User: What surface of the target does this two-helix minibinder cover? The target is a phosphopantetheine-binding protein from Streptomyces aureocirculatus.

Target: GAARAYVPPSTPQEQQLCDLVAQVLKVERVGMSDDFFDLGGDSLLATRLASRIGKTLGAGVPIRAVFEADDIAALARTVRNASSTRRPKLRRISRSAPTG

Starting binder: NEERLRELKEDLEMFEEGFDGGFEELMQYMKEFDRVSNSPPSKASEAELKELRRKIAFFSNLLRTLRSKMKETRKEIAALQ

Predicted structure:
């Protein structure tokens, strides 16, 4: 068969992500080169995964990112970016609110 | 060649637009599925859940296909650089 090498997580956040994916998919082990949907993921499980990433890793990852990720490594980059999107000079854009 | 590269970039844009639209549809159906699922069960709600599950499966498969096509197209574009 294909010589698909297991690529282990290399940071604590990557380890946590792989663990969450394994729990959601009910598989024993998930590597960084695995594809969520090839491992049996579907759209409802993707929603569950995104919710757990938010709760466990404190990263507001949109469900779209789970669909777009070619592998767990791509998803991990999104999680990392979502965790560090806060900027020191955050400009608050005025809401286009009704006058009330 | 340059014509091939242009065709690939046009294909990629088409796949990306399809993905955007399909994702929008999927999110609407998933939101509705969640809402109906948290309502008291009835014969009408069970029929609605069945139909929503069909639509969710259809769009989930579509997005998976488009992601694969985008990945392949990006690979070909990179190979022609």
């Amino acid at each position: 068969g294909a010589a698909r090498a297991y690529v282990p997580p290399s940071t604590p956040q990557e380890q946590q992500l792989c663990d969450l994916v394994a729990q959601v998919l009910k598989v024993e082990r998930v590597g960084m080169s695995d594809d969520f949907f090839d491992l049996g993921g579907d759209s409802l499980l993707a929603t569950r995964l995104a919710s757990r990433i938010g709760k466990t890793l404190g990263a507001g990852v949109p469900i779209r990112a789970v669909f777009e990720a070619d592998d767990i490594a791509a998803l991990a980059r999104t999680v990392r970016n979502a965790s560090s999107t806060r900027r020191p000079k955050l400009r608050r854009i005025s809401r286009s609110a009704p006058t009330g | 060649n340059e014509e091939r590269l242009r065709e690939l970039k046009e294909d990629l844009e088409m796949f990306e637009e399809g993905f955007d639209g399909g994702f929008e549809e999927l999110m609407q159906y998933m939101k509705e599925f969640d809402r109906v699922s948290n309502s008291p069960p009835s014969k009408a709600s069970e029929a609605e859940l069945k139909e929503l599950r069909r639509k969710i499966a259809f769009f989930s498969n579509l997005l998976r296909t488009l992601r694969s096509k985008m990945k392949e197209t990006r690979k070909e574009i990179a190979a022609l650089q």

Advisor: It covers a hydrophobic patch around the target's Phe37, Leu44, Ile63 and Phe67, bordered by Ser43, Arg64 and several aspartates. All structures and outcomes here are inferred from computer predictions, without measurement. Each candidate is compared with the baseline, the best design so far.

User: What does M27E do, in the binder's first helix?

Advisor: It is computed to be about neutral, so the baseline stays. Glutamate loses methionine's packing against target Ile63, while binder Lys71 gains a salt bridge to target Asp35. Such shifting contacts may offset each other.

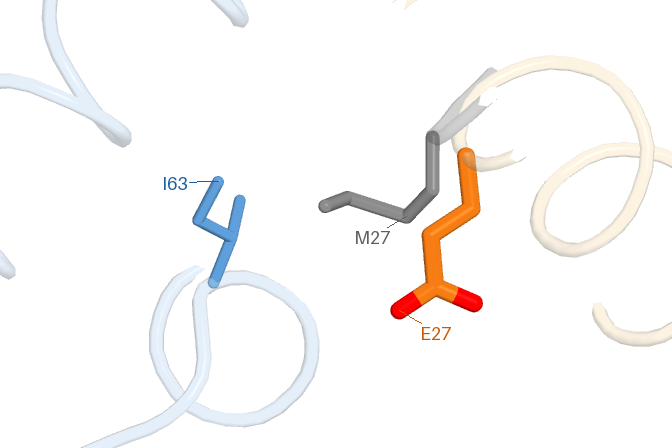
M27E near target Ile63, with the old side chain gray, the new one orange and target residues blue. The close-ups each come from a single predicted structure, whose polar contacts are dashed; the text counts only contacts that most of the models share.

User: And F23Y with R64E?

Advisor: The pair is computed to be unfavorable, with no reliable placement on the target. Binder Phe23 loses its purely hydrophobic ring, which lies against target Ile63, Arg64 and Phe67. Binder Arg64, which pairs with target Asp38, reverses charge. Either could be responsible.

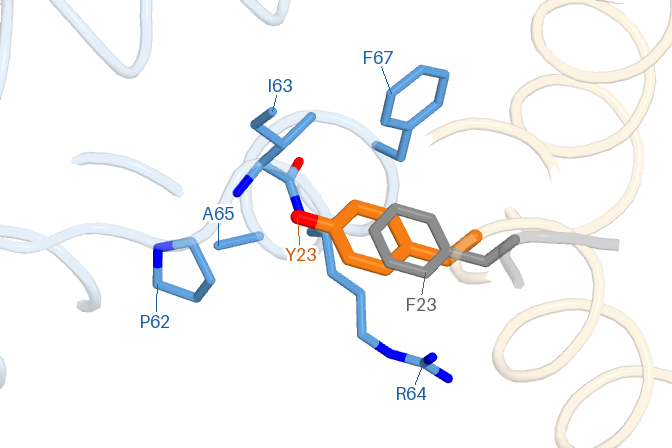
F23Y beside target Ile63, Arg64 and Phe67.

User: What about F19Y, D20L and F23W?

Advisor: These too are computed to be unfavorable, leaving the binding mode uncertain. Leucine cannot keep binder Asp20's salt bridge to target Arg64, and the larger rings may fit poorly against target Phe67.

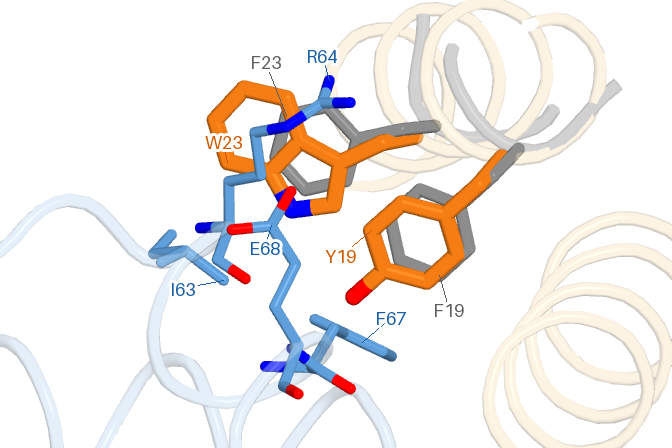
F23W and F19Y near target Ile63, Arg64, Phe67 and Glu68.

User: How do R53F and K71M fare, in the second helix?

Advisor: Their computed effect is unfavorable, and no clear arrangement emerges. In the baseline, binder Arg53 only grazes target Leu44, and binder Lys71 rests against target Asp70. Removing positive charge near an acidic surface may hurt.

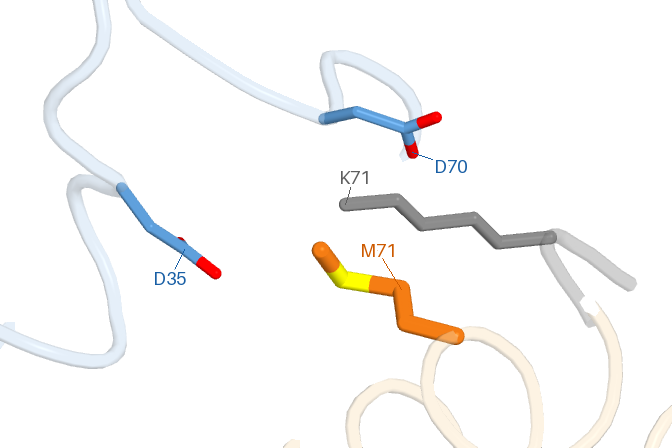
K71M near target Asp35 and Asp70.

User: What if L26T accompanies L63V?

Advisor: That candidate is computed to be unfavorable and cannot be placed reliably. Both binder leucines contact target Phe67, which the shorter, beta-branched replacements may not reach.

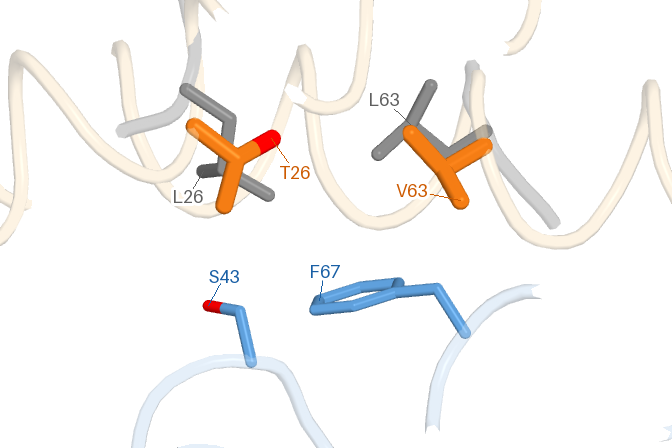
L26T and L63V near target Ser43 and Phe67.

User: And G18N with M30E?

Advisor: Together they are computed to be unfavorable, with uncertain docking. Binder Gly18 has no persistent contact, whereas Met30 lies against target Ser43 and Leu44. A charge beside that leucine is a plausible cost.

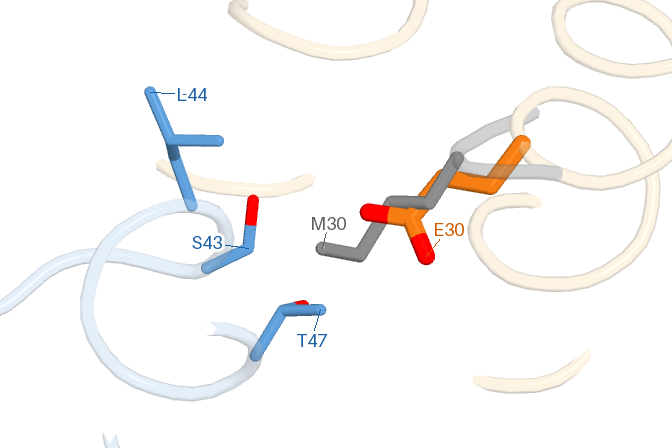
M30E near target Ser43, Leu44 and Thr47.

User: What does L26F do?

Advisor: It is computed to be favorable and becomes the baseline. The ring keeps leucine's contact with target Ser43 but loses target Phe67. The binder shifts, bringing its Arg67 against target Phe37 and Phe67 and its Lys71 into a salt bridge with target Asp35, while other contacts lapse. The benefit may come from this reseating.

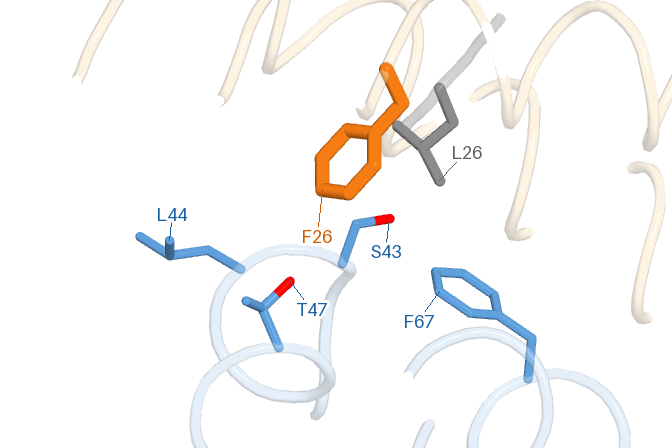
L26F among target Ser43, Leu44, Thr47 and Phe67.

User: How about K71P?

Advisor: Proline is computed to be strongly unfavorable, leaving no dependable complex. It removes the binder lysine's bonds to target Asp35 and the backbone of target Asp70, and probably distorts the second helix.

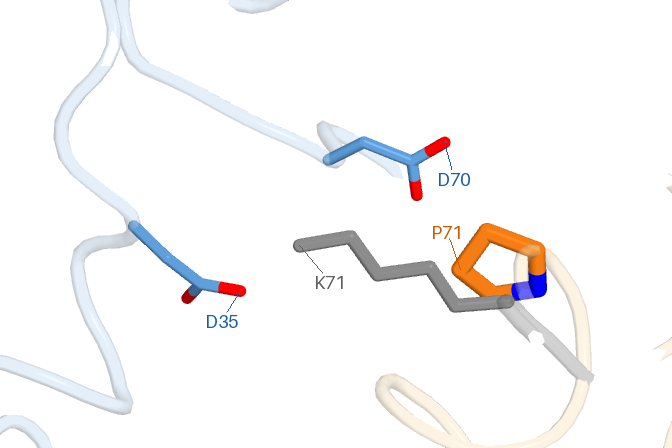
K71P near target Asp35 and Asp70.

User: And S60A, in the same helix?

Advisor: The computed result is strongly unfavorable, with the binder's position unresolved. Binder Ser60 hydrogen-bonds to the side chain and backbone of target Ser43, so its hydroxyl seems to matter in this baseline.

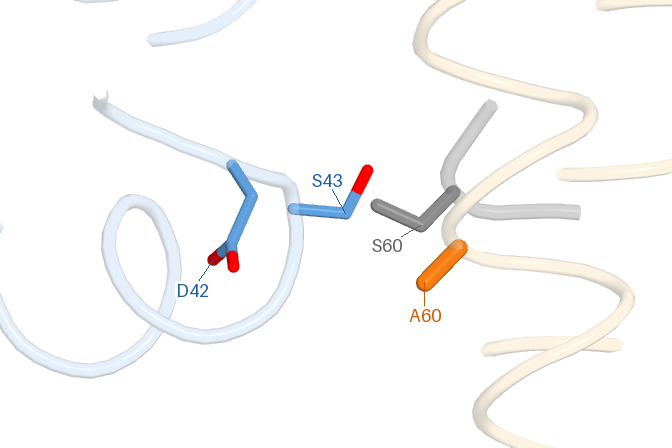
S60A near target Asp42 and Ser43.

User: What happens with F26Y, R64K and R67K?

Advisor: The combination is computed to be very unfavorable and has no clear docking. The binder's ring beside target Ser43 gains a hydroxyl, and its Arg64, bonded to the backbone of target Phe37, is replaced. Binder Arg67 pairs with target Asp35 and bonds to the backbone of target Phe67 and Ala69, a network lysine may not sustain.

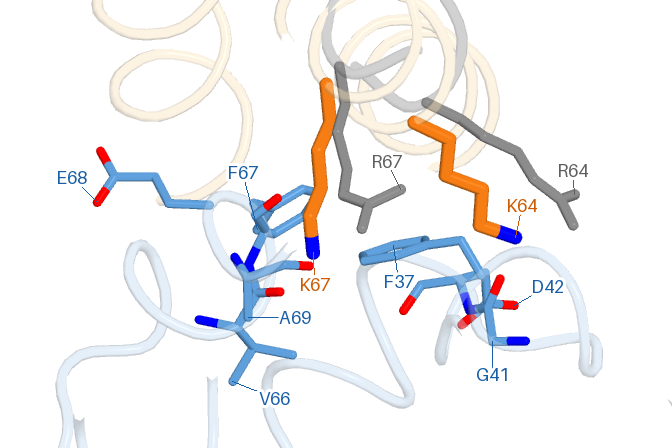
R67K and R64K near target Phe37, Asp42, Phe67 and Ala69.

User: And R64F with R67K?

Advisor: Again the computed effect is strongly unfavorable, without a trustworthy placement. Phenylalanine's side chain cannot hydrogen-bond to the backbone of target Phe37. The recurrence of R67K casts suspicion on it, though it never appears alone.

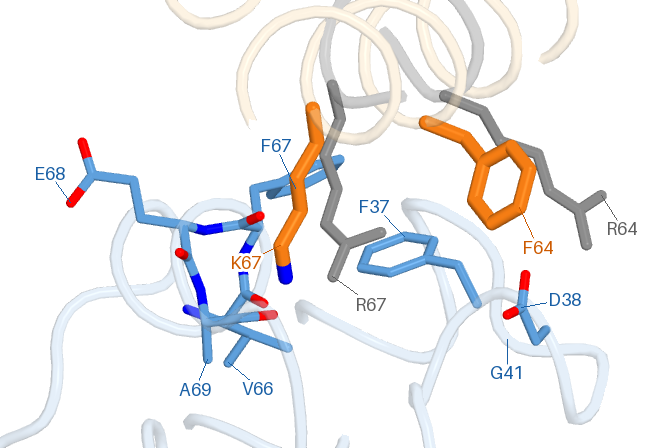
R67K and R64F near target Phe37, Asp38, Phe67 and Ala69.

User: What about S60A, R64K and S68K?

Advisor: This set is computed to be favorable, and all three enter the baseline. Binder Ala60 holds target Ser43 through a backbone hydrogen bond. Binder Lys64 lies against target Phe37 and Asp42 and bonds to the backbone of target Gly41, and binder Phe26 now reaches target Leu44. Binder position 68 still makes no lasting contact. Since S60A alone is costly, its effect apparently depends on the accompanying replacements.

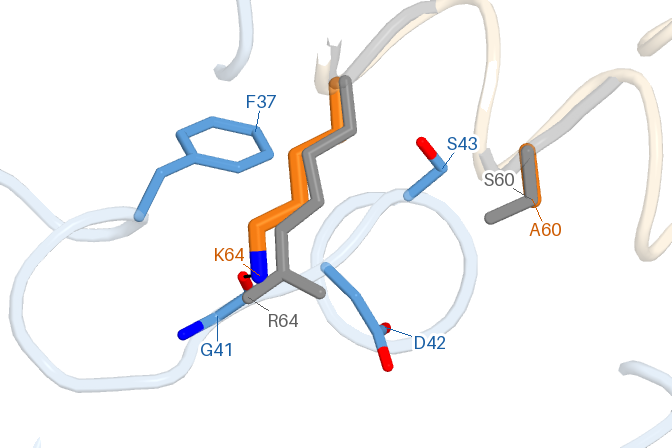
R64K and S60A near target Phe37, Gly41, Asp42 and Ser43.

User: How do F19Y, M30H and K64Q fare?

Advisor: They are computed to be strongly unfavorable, and the docking becomes uncertain. Polar groups enter where binder Phe19 meets target Arg64 and Phe67 and where binder Met30 meets target Leu44. Binder position 64 also loses its charge beside target Asp42. Their separate effects are unknown.

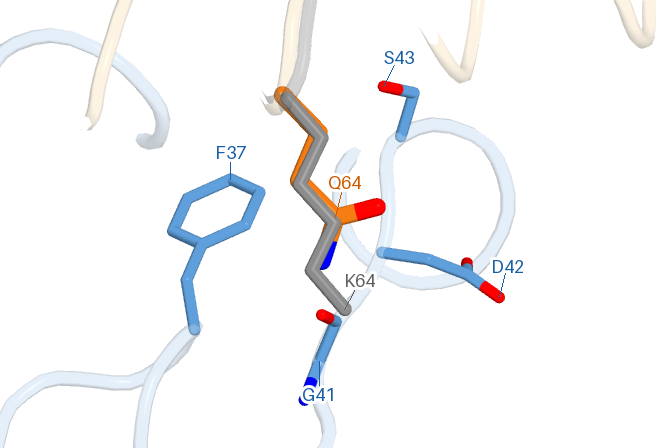
K64Q near target Phe37, Gly41, Asp42 and Ser43.

User: And D20E, F23D and R67Y?

Advisor: Their computed effect is highly unfavorable. The binder docks differently, and none of these positions keeps a stable contact. The salt bridges to target Arg64 and Asp35 disappear, as does the ring against target Ile63 and Phe67, a poor setting for aspartate.

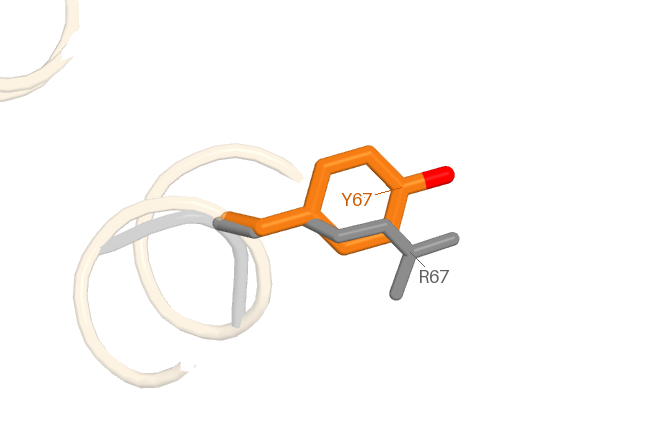
R67Y, with the old binder laid onto the new pose.

User: What about F26L with M30E?

Advisor: This pair is computed to be strongly unfavorable, with no settled binding mode. Binder Phe26 spans target Ser43, Leu44 and Thr47, and binder Met30 also touches target Leu44. A smaller side chain and a charge probably cover that patch poorly.

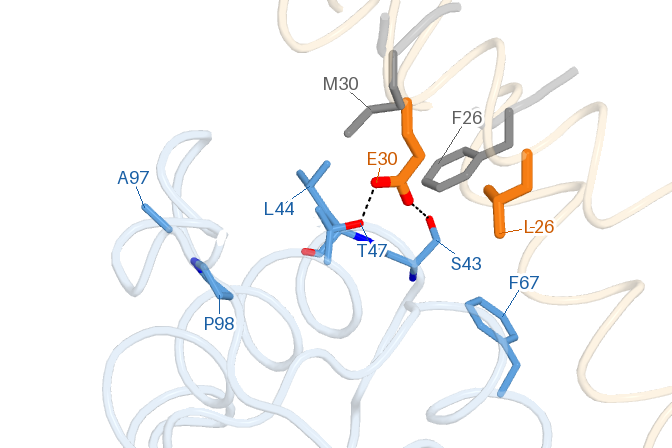
M30E and F26L near target Ser43, Leu44, Thr47 and Phe67.

User: And I56V with A60E?

Advisor: The outcome is computed to be markedly unfavorable. Binder Val56 loses isoleucine's contact with target Pro98 and only brushes target Ser43. Binder Glu60 hydrogen-bonds to that serine but sits close to target Asp42, where like charges probably repel. The binder shifts, and its Phe26 leaves target Leu44.

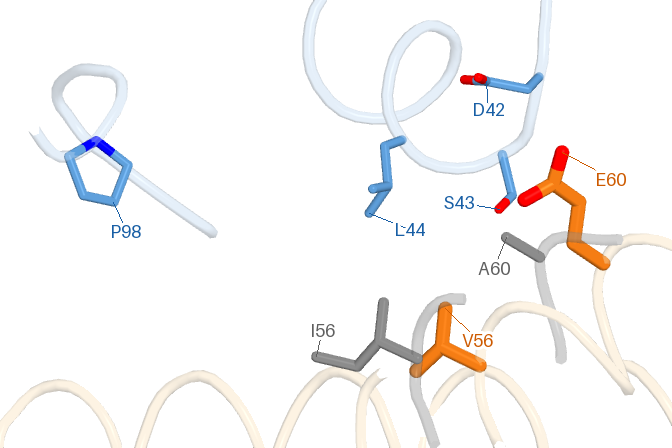
A60E and I56V near target Asp42, Ser43, Leu44 and Pro98.

User: What do K64Q and A78K do?

Advisor: They are computed to be favorable, giving a new baseline. Binder Gln64 stays against target Phe37 and Asp42 and trades the bond to target Gly41 for hydrogen bonds to the side chain and backbone of target Ser43. That may explain the gain, although A78K, which makes no lasting contact, could contribute indirectly.

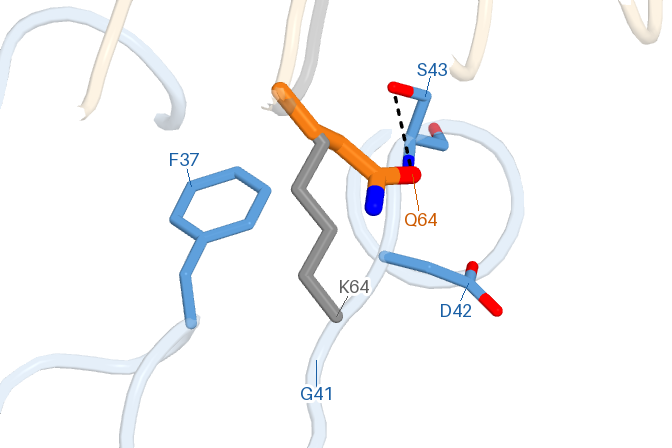
K64Q near target Phe37, Gly41, Asp42 and Ser43.

User: Which design comes out best, and what does this target want?

Advisor: The latest baseline, carrying L26F, S60A, R64Q, S68K and A78K, is computed to be far more favorable than the start, with a confidently predicted interface.

Final binder: NEERLRELKEDLEMFEEGFDGGFEEFMQYMKEFDRVSNSPPSKASEAELKELRRKIAFFANLLQTLRKKMKETRKEIKALQ

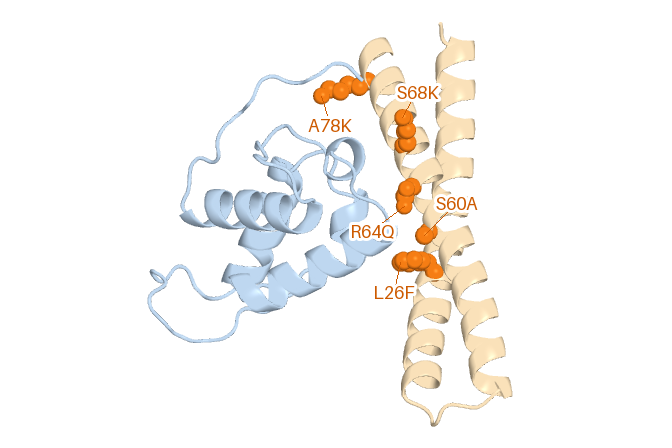
The final complex, with the target pale blue, the binder pale orange and the side chains that differ from the start as orange spheres.

The predictions favor a hydrophobic binder face: Phe19, Phe23 and Leu63 around target Phe67, and Phe26 and Met30 over target Leu44. Binder position 27 tolerates glutamate, at least in the starting design.

Around that face they favor complementary charges, with binder Asp20 opposite target Arg64, and binder Arg67 and Lys71 opposite target Asp35. Target Ser43 is best served by hydrogen bonds from binder Gln64 and a small residue at binder position 60, where alanine is favored only alongside other replacements.

They disfavor proline in the contacting helix, acid near target Asp42, replacing binder Arg67, and shrinking or adding polarity to the main hydrophobic contacts. Most of these warnings come from combined replacements, so the blame on any one position remains tentative.